The target is a predicted bacterial dehydrogenase.

Target sequence: MDKIRLTHIGLGRWGFDWARDILPGHPDVEVVAYVDSDEAALRRVQKELGASPGICFAETRAALRSVASDGVVICLPIALHAPVAREALQAGRHVVVEKPFTATLQEAHELADLAEARRRVLMVSQNYRYFPAPVMAAEFVRQGHFGKLSQIKIDFRRNAPVEGHNYWALRNPLLVDMAVHHYDLVRMVVGEDPVELSCRSWNPPGSPFTGDPCGAIVLTFPNGVAVSYRGSWLDQGPQTAWAGEWQMDFERGSVLWTSRADRPNSLARERFATKRPNAEIEVQTLPRMPLYGRKGVLAAFATVIRTGREPPDFPSGRSNIATLAIIEAALKSSAATGASQCLADVLASTSKAGVRR

Starting minibinder sequence: SFFFFFFFKSAPSMIKYFVAVAKQYEEELKRAKEEGDKEGFMEVMEDFIEFMEEVEEELKLRFGDEEGLEKLKNLIEYFLKRAEEIEKR

Computed backbone of the complex, before any changes:
Amino acid sequence: MDKIRLTHIGLGRWGFDWARDILPGHPDVEVVAYVDSDEAALRRVQKELGASPGICFAETRAALRSVASDGVVICLPIALHAPVAREALQAGRHVVVEKPFTATLQEAHELADLAEARRRVLMVSQNYRYFPAPVMAAEFVRQGHFGKLSQIKIDFRRNAPVEGHNYWALRNPLLVDMAVHHYDLVRMVVGEDPVELSCRSWNPPGSPFTGDPCGAIVLTFPNGVAVSYRGSWLDQGPQTAWAGEWQMDFERGSVLWTSRADRPNSLARERFATKRPNAEIEVQTLPRMPLYGRKGVLAAFATVIRTGREPPDFPSGRSNIATLAIIEAALKSSAATGASQCLADVLASTSKAGVRR
Amino acid sequence: SFFFFFFFKSAPSMIKYFVAVAKQYEEELKRAKEEGDKEGFMEVMEDFIEFMEEVEEELKLRFGDEEGLEKLKNLIEYFLKRAEEIEKR
């Protein structure tokens, strides 16, 4: 099959990681142009990756006009996600954009509407969805192997990011920057969106963080499932994998899993175990995924472009609105000392809101 | 990580867990080698060594099983030798 031609927009630290480790040699996509306003970033892809200067551009418009492409991959600061995605969609390109999707729910709605009107794919790179353990966890819920799911508990524990990481300066290092992965995974694994949540966050005395590095959330779902999430950037005990430690309780057993090792492309922390009543825990063989993580994102992007069919677990811009609503509800709940938030009200407050300038 | 360790009732079950996870690390090392990813190989190896140390410590602390501990140490040596062979390919 012909490869999907991509313009790569954004070559900061994470964008360069995409350019070096994810995009080269991918069976479904190829990079046909690079965009970054920072000349040093463009020189880096030329020097280290052999990119021709003739396909390197300071501006998105110049790249899209000069080089034919099917879509774009966007790895930019969040404030630039919506305007750049809009420009690409208006230029007739499919879009995959890094998480978090947009700065506001209104921007997310506008982009989803635009993508649908232009009949273009808009995908959010929720790459945690494309690892073996959470895929198997979602399958266990969907197939009913242990009966109905009743509850999930999730624990995320890290002890301050490594030097050179800007987590300490973030306003919402846990509830927004990190936990967006966990909210999105909960939606995929449960197979439904939450209806209500309550959230507290806190910043312990002496912490190096500007915003709250710790938090706890209870999510409830229409099917009766309850999820408890606790996260910390200041945990001095054993560290978790990035997707956290998950225990899922069903009518006839439990599932325990972790996912997402320290190295973004490693499968070393993909672990899935079952526990039946009165039996020992059993580690299960995970599904083989030739393309996973961000490579899995690109494979799914290409497949939807080629077929026109979005599978149920596809992290479209439209679907990701529910993940962003959890973020907003969590922030509102925490600001109101844990007061319960209705997700439908959060979503309604942004639909058809007045024009903003 | 201690998360899975709380569910084991015996040293043999923890050793079975060790073997299952060690095989996953081995496949990761093979993939990194096939892709020419030297930095990735080293990072996986460091994580694997940390995992070996965690299991050894927990098996000793939770069960005090000298026979189980000796078997685990032999398995650790076995997987370290295999990792070296993969690196040389």

Every structure and every effect on binding described here comes from computation, and none has been measured.

What happens when the binder takes on Ser10Tyr, in the loop after its first helix, together with Arg31Phe and Glu35Asp in its second helix? Predicted binding is much weaker. In the starting design, Ser10 only grazes the target's Glu280, Glu35 makes no lasting contact, and Arg31 hydrogen bonds to the target's Tyr292. Phenylalanine cannot form that bond, which may be part of the cost. However, the model cannot place this variant reliably, and the three mutations cannot be judged separately. The starting sequence remains the working design, the one against which each new design is compared.

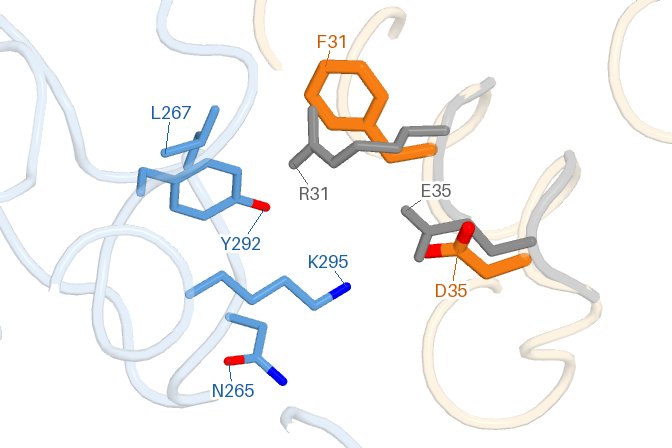
Arg31Phe and Glu35Asp, laid onto the earlier pose near the target's Leu267 and Tyr292, with old side chains in gray, new ones in orange and target residues in blue. In every panel, a dashed line is a polar contact in that particular model; some don't hold up in repeat predictions, and the text doesn't count them.

How does the binder respond to Gly40Met in its third helix? The mutation is predicted to be neutral. Glycine, having no side chain, merely brushes the target's Arg263, while methionine reaches Asn265 and Ser266 in the same loop. There appears to be room here, but a greasy side chain may gain little from lying against polar residues. Gly40 stays.

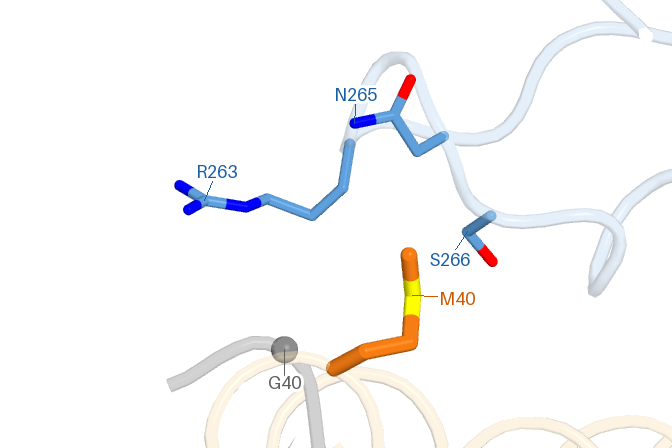
Gly40Met with the target's Arg263, Asn265 and Ser266.

What does Tyr25His do in the second helix? This design is expected to be a weaker binder. Tyrosine rests against the target's Ala268, whereas histidine hardly reaches Ala268 or Arg271. Elsewhere, the binder's Phe3 loses touch with the target's Thr258. The smaller, more polar ring probably fills the space less well, and Tyr25 is kept.

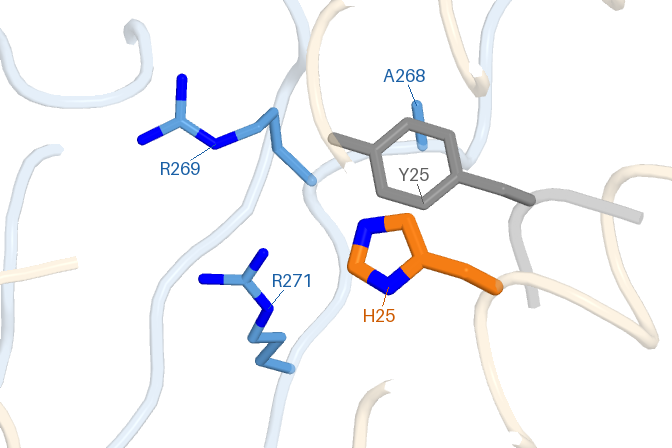
Tyr25His with the target's Ala268, Arg269 and Arg271.

Suppose the first helix receives Phe3Leu and Phe4Tyr, and the second receives Val21Thr: what follows? Predicted affinity decreases. In the working design, these residues lie across the target's strands. Phe3 sits against Glu245, Trp246, Leu256 and Thr258, Phe4 against Leu256, Thr258, Arg271 and Ala273, and Val21 against Arg271. Removing one ring and adding hydroxyl groups nearby could disturb this largely nonpolar packing, though the variant has no dependable pose to confirm it. None of the three is adopted.

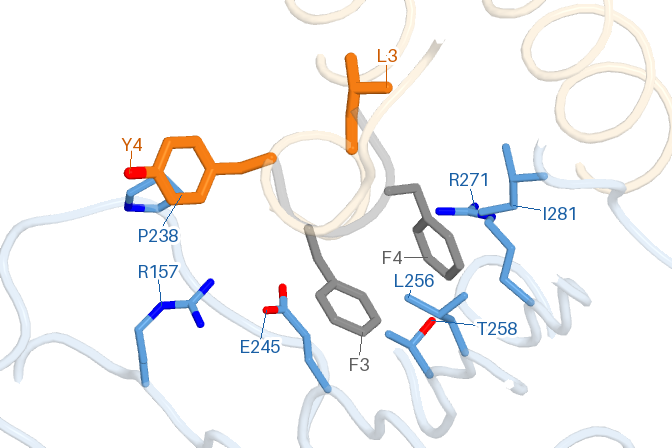
Phe4Tyr and Phe3Leu, laid onto the earlier pose near the target's Glu245, Leu256, Thr258 and Arg271.

What about Phe3Tyr, combined with Ser13Asn in the second helix and Asp37Asn in the loop that follows it? Together they are predicted to be harmful. Ser13 normally hydrogen bonds to the target's Glu280, and Asp37 forms a salt bridge with its Arg263. Asparagine changes the reach of the former and removes the charge of the latter, while tyrosine brings a hydroxyl into the packing around position 3. Any of these could matter, and the variant's placement is too uncertain to say which. The working design is unchanged.

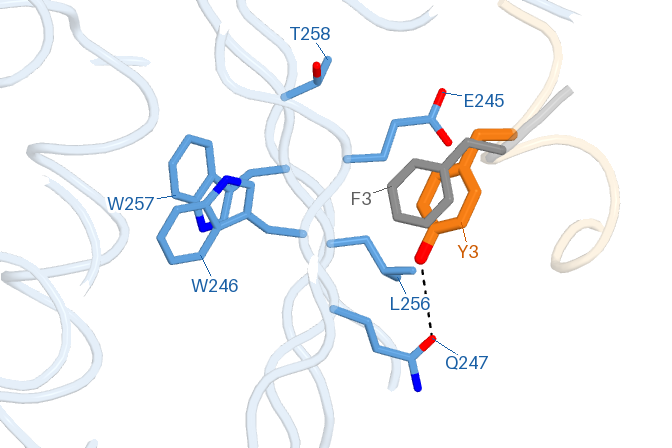
Phe3Tyr with the target's Glu245, Trp246, Leu256 and Thr258.

How does a design with Phe3Lys, Glu28Asn and Val44Lys fare, with one mutation in each of the first three helices? Its predicted binding is weaker. It gives up the ring at position 3, as well as a glutamate that lies against the target's Leu267 and hydrogen bonds to its backbone. It also puts a positive charge at position 44, where valine skims the target's Ser266 and positively charged Arg263. Lost packing and charge repulsion are both plausible causes, but no trustworthy pose emerges. These mutations are dropped.

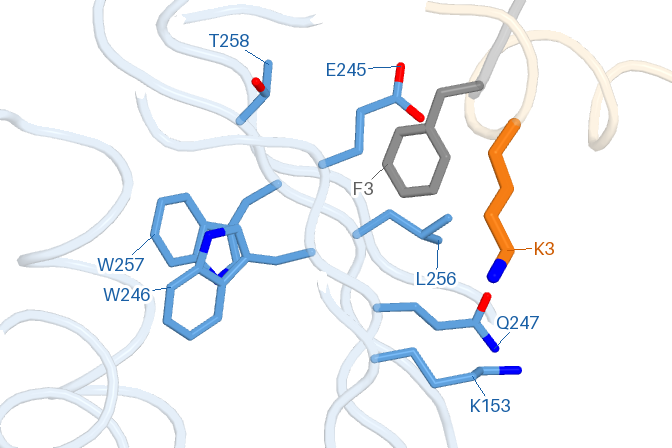
Phe3Lys with the target's Glu245, Trp246, Leu256 and Thr258.

What is the effect of Tyr17Glu alone, in the second helix? Predicted affinity decreases sharply. The tyrosine lies against the target's Arg271 and Val283. A glutamate might in principle pair with the arginine, yet the model finds no convincing arrangement for this complex. The likely lesson is that the site needs a broad nonpolar surface more than a complementary charge. Tyr17 stays in the working design.

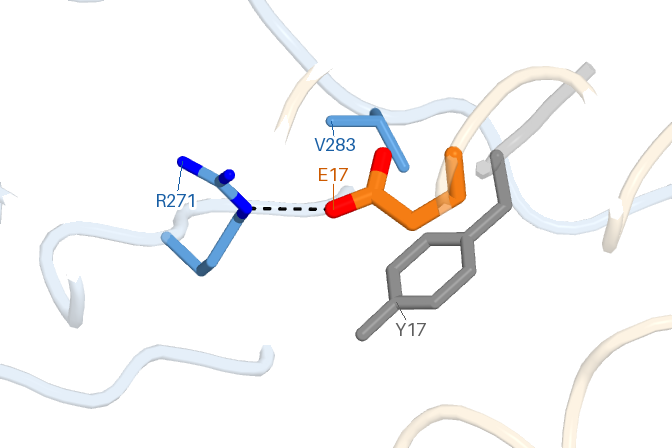
Tyr17Glu with the target's Arg271 and Val283.

And what of Glu28Leu, further along the same helix? It is predicted to be highly beneficial. Leucine gives up the hydrogen bond to the backbone of the target's Leu267 but still nestles against that residue. Nearby, the binder's Gln24 gains a hydrogen bond to the backbone of the target's Gln284, and Arg31 gains bonds to the backbone of Met289 and Pro290. Pairing leucine with leucine probably avoids the cost of stripping water from a charge, and may seat the helix better. This becomes the working design.

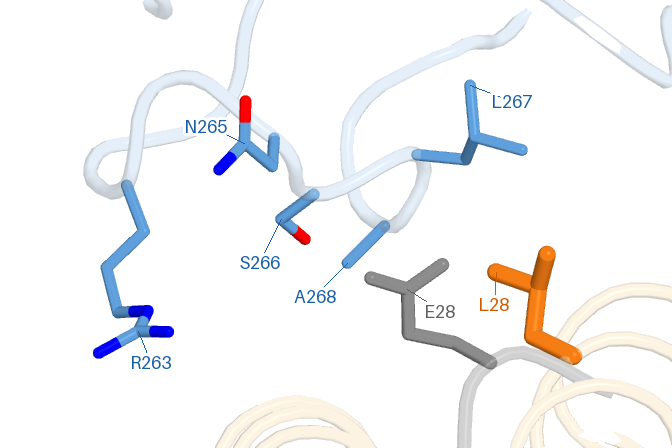
Glu28Leu with the target's Ser266, Leu267 and Ala268.

With Leu28 in place, what comes of reversing a charge through Arg31Glu? The result is expected to be a weaker binder. Arg31 sits close to a like charge, the target's Arg288, but it hydrogen bonds to the backbone of Met289 and Pro290 and leans on Tyr292. Glutamate trades all of this for a salt bridge with Arg288, while the binder's Tyr25 picks up contacts with the target's Ala268 and Arg271. The arginine's backbone bonds and packing seem to be worth more than an exposed charge pair, so Arg31 is retained.

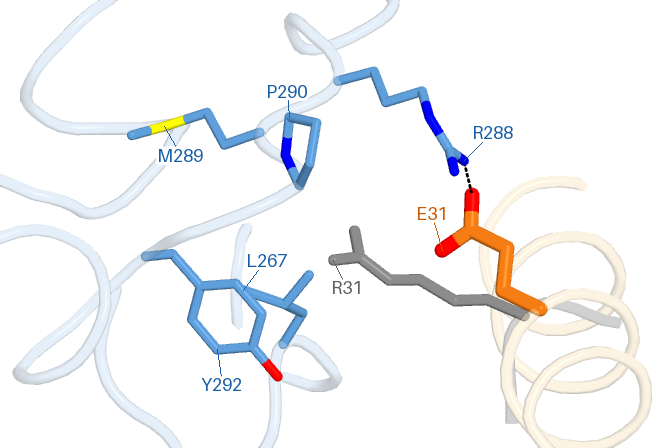
Arg31Glu with the target's Arg288, Met289, Pro290 and Tyr292.

What if Leu28Glu restores the original residue, alongside Phe2Asn in the first helix and Gly68Ala in the fourth? The combination is predicted to be deleterious. Glu28 recovers its bond to the backbone of the target's Leu267, but the binder's Gln24 loses its bond to Gln284. Asn2 does not maintain the contact that phenylalanine makes with the target's Pro238, and position 68 has no steady contact either way. The outcome agrees with the earlier preference for Leu28, although the other mutations may contribute. All three are discarded.

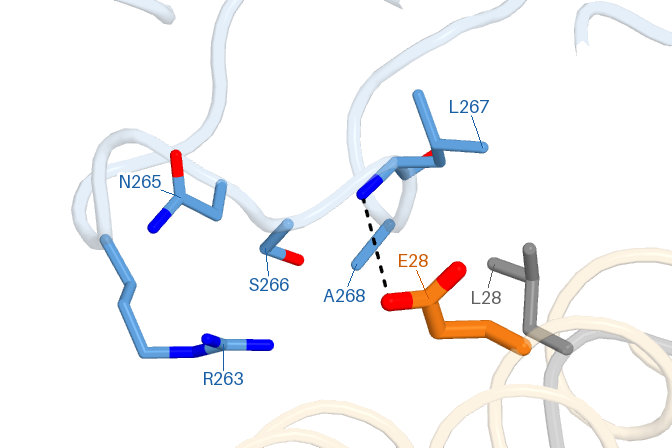
Leu28Glu with the target's Ser266, Leu267 and Ala268.

Where does Phe2Met lead when joined by Lys16Tyr and Ala20Ser in the second helix? Predicted binding is far weaker. Met2 still touches the target's Pro238, Ser20 still touches Val283, and Tyr16 just reaches Ile281, where lysine had no regular partner. The binder's Phe4 does slip off the target's Thr258, but such modest shifts do not explain so large a drop. The working design stands.

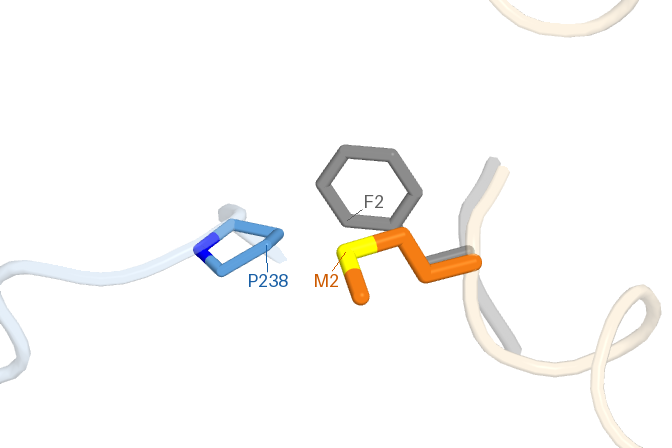
Phe2Met with the target's Pro238.

How does Leu28Asn compare with the working design? It is predicted to be very harmful. Leucine's contact with the target's Leu267 has no clear replacement, because the variant cannot be positioned with confidence. Asparagine is polar and shorter than glutamate, so it may provide neither leucine's nonpolar surface nor glutamate's reach. Leu28 remains.

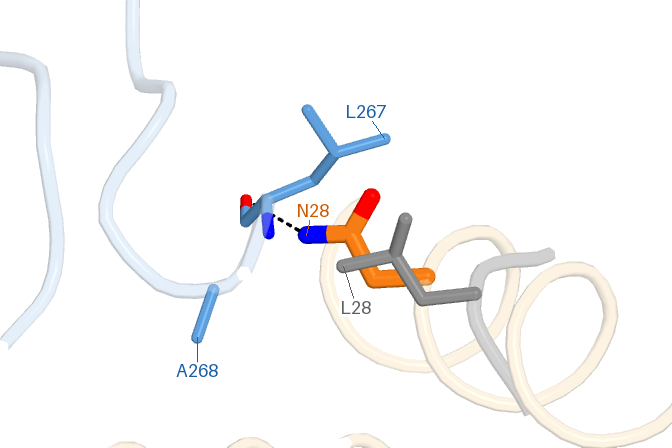
Leu28Asn with the target's Leu267 and Ala268.

What do Gly40Asn, Met42Glu and Glu43Tyr do together in the third helix? Predicted affinity increases greatly. Gly40 has no steady partner in the working design, whereas Asn40 lies against the target's Arg263 and Ser266 and hydrogen bonds to the serine. Tyr43 gives up glutamate's salt bridge with Arg263, but spreads over Ala261, Asp262, Arg263, Ser266 and Ala268 and bonds to the backbone of Asp262. Position 42 has no lasting target contact before or after.

Elsewhere, the binder's Asp37 pairs with Arg263 again and Tyr25 bonds to Arg271, though Phe3 loses contact with Thr258. Side chains that both pack and hydrogen bond appear to suit this polar target loop, but no single mutation can be credited. All three enter the working design.

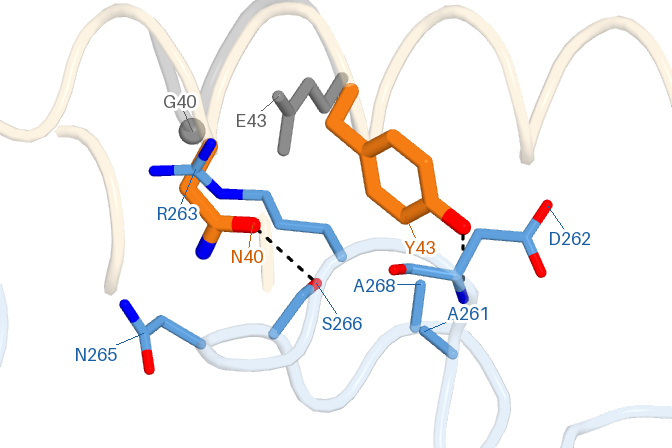
Glu43Tyr and Gly40Asn with the target's Ala261, Asp262, Arg263, Ser266 and Ala268.

What happens with Phe8Val in the loop after the first helix, Tyr17Phe in the second helix and Glu67Lys in the fourth? Predicted binding is stronger. Val8 makes only glancing contact with the target's Ile281, on which phenylalanine had rested. Phe17 stays against Val283 but leaves Arg271, and position 67 still has no steady partner.

Meanwhile, the binder's Phe3 regains the target's Thr258, Phe4 reaches Trp257 and Ser13 bonds to Glu280, while Ser1 loses a hydrogen bond to Glu245. Trimming side chains may let the first helix settle onto the strands, though the individual effects are unresolved. All three mutations are carried forward.

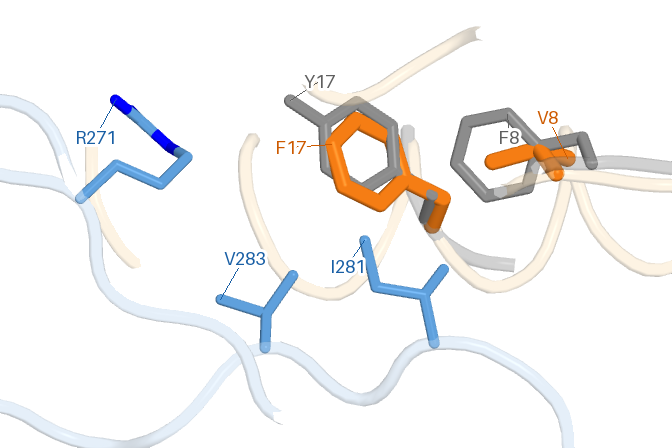
Tyr17Phe and Phe8Val with the target's Arg271, Ile281 and Val283.

That design is the best overall, with a confidently modelled interface and much stronger predicted binding than the start. It carries Phe8Val, Tyr17Phe, Glu28Leu, Gly40Asn, Met42Glu, Glu43Tyr and Glu67Lys.

Final sequence: SFFFFFFVKSAPSMIKFFVAVAKQYEELLKRAKEEGDKENFEYVMEDFIEFMEEVEEELKLRFGDEKGLEKLKNLIEYFLKRAEEIEKR

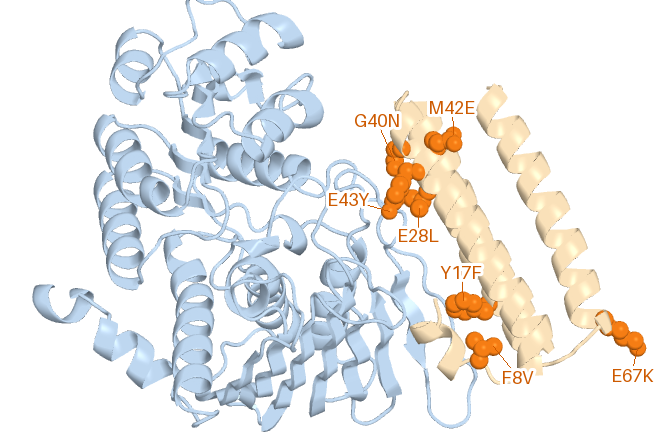
The whole final complex, with the target in pale blue, the binder in pale orange and the side chains that differ from the start as orange spheres.

For this target, the predictions favor a nonpolar core flanked by polar contacts. The binder's Phe3, Phe4 and Phe7 cover the strand surface around the target's Leu256, with Phe2 against Pro238. Every design that replaces Phe2, Phe3 or Phe4 has weaker predicted binding, though always with other mutations present. Along the second helix, the predictions favor an aromatic ring at position 17 beside the target's Val283, tyrosine at 25, leucine at 28 against Leu267, and arginine at 31 to bond with the backbone around Met289 and Pro290.

On the third helix, they favor Asn40 and Tyr43, tested together, against the target loop from Ala261 to Ala268. Acidic binder residues surround this patch in the final model, with Asp37 and Glu39 facing the target's Arg263, and Asp47 and Glu50 facing Arg269. The predictions argue against glutamate at 17, histidine at 25, asparagine or glutamate at 28, and giving up the arginine at 31 for the sake of a salt bridge.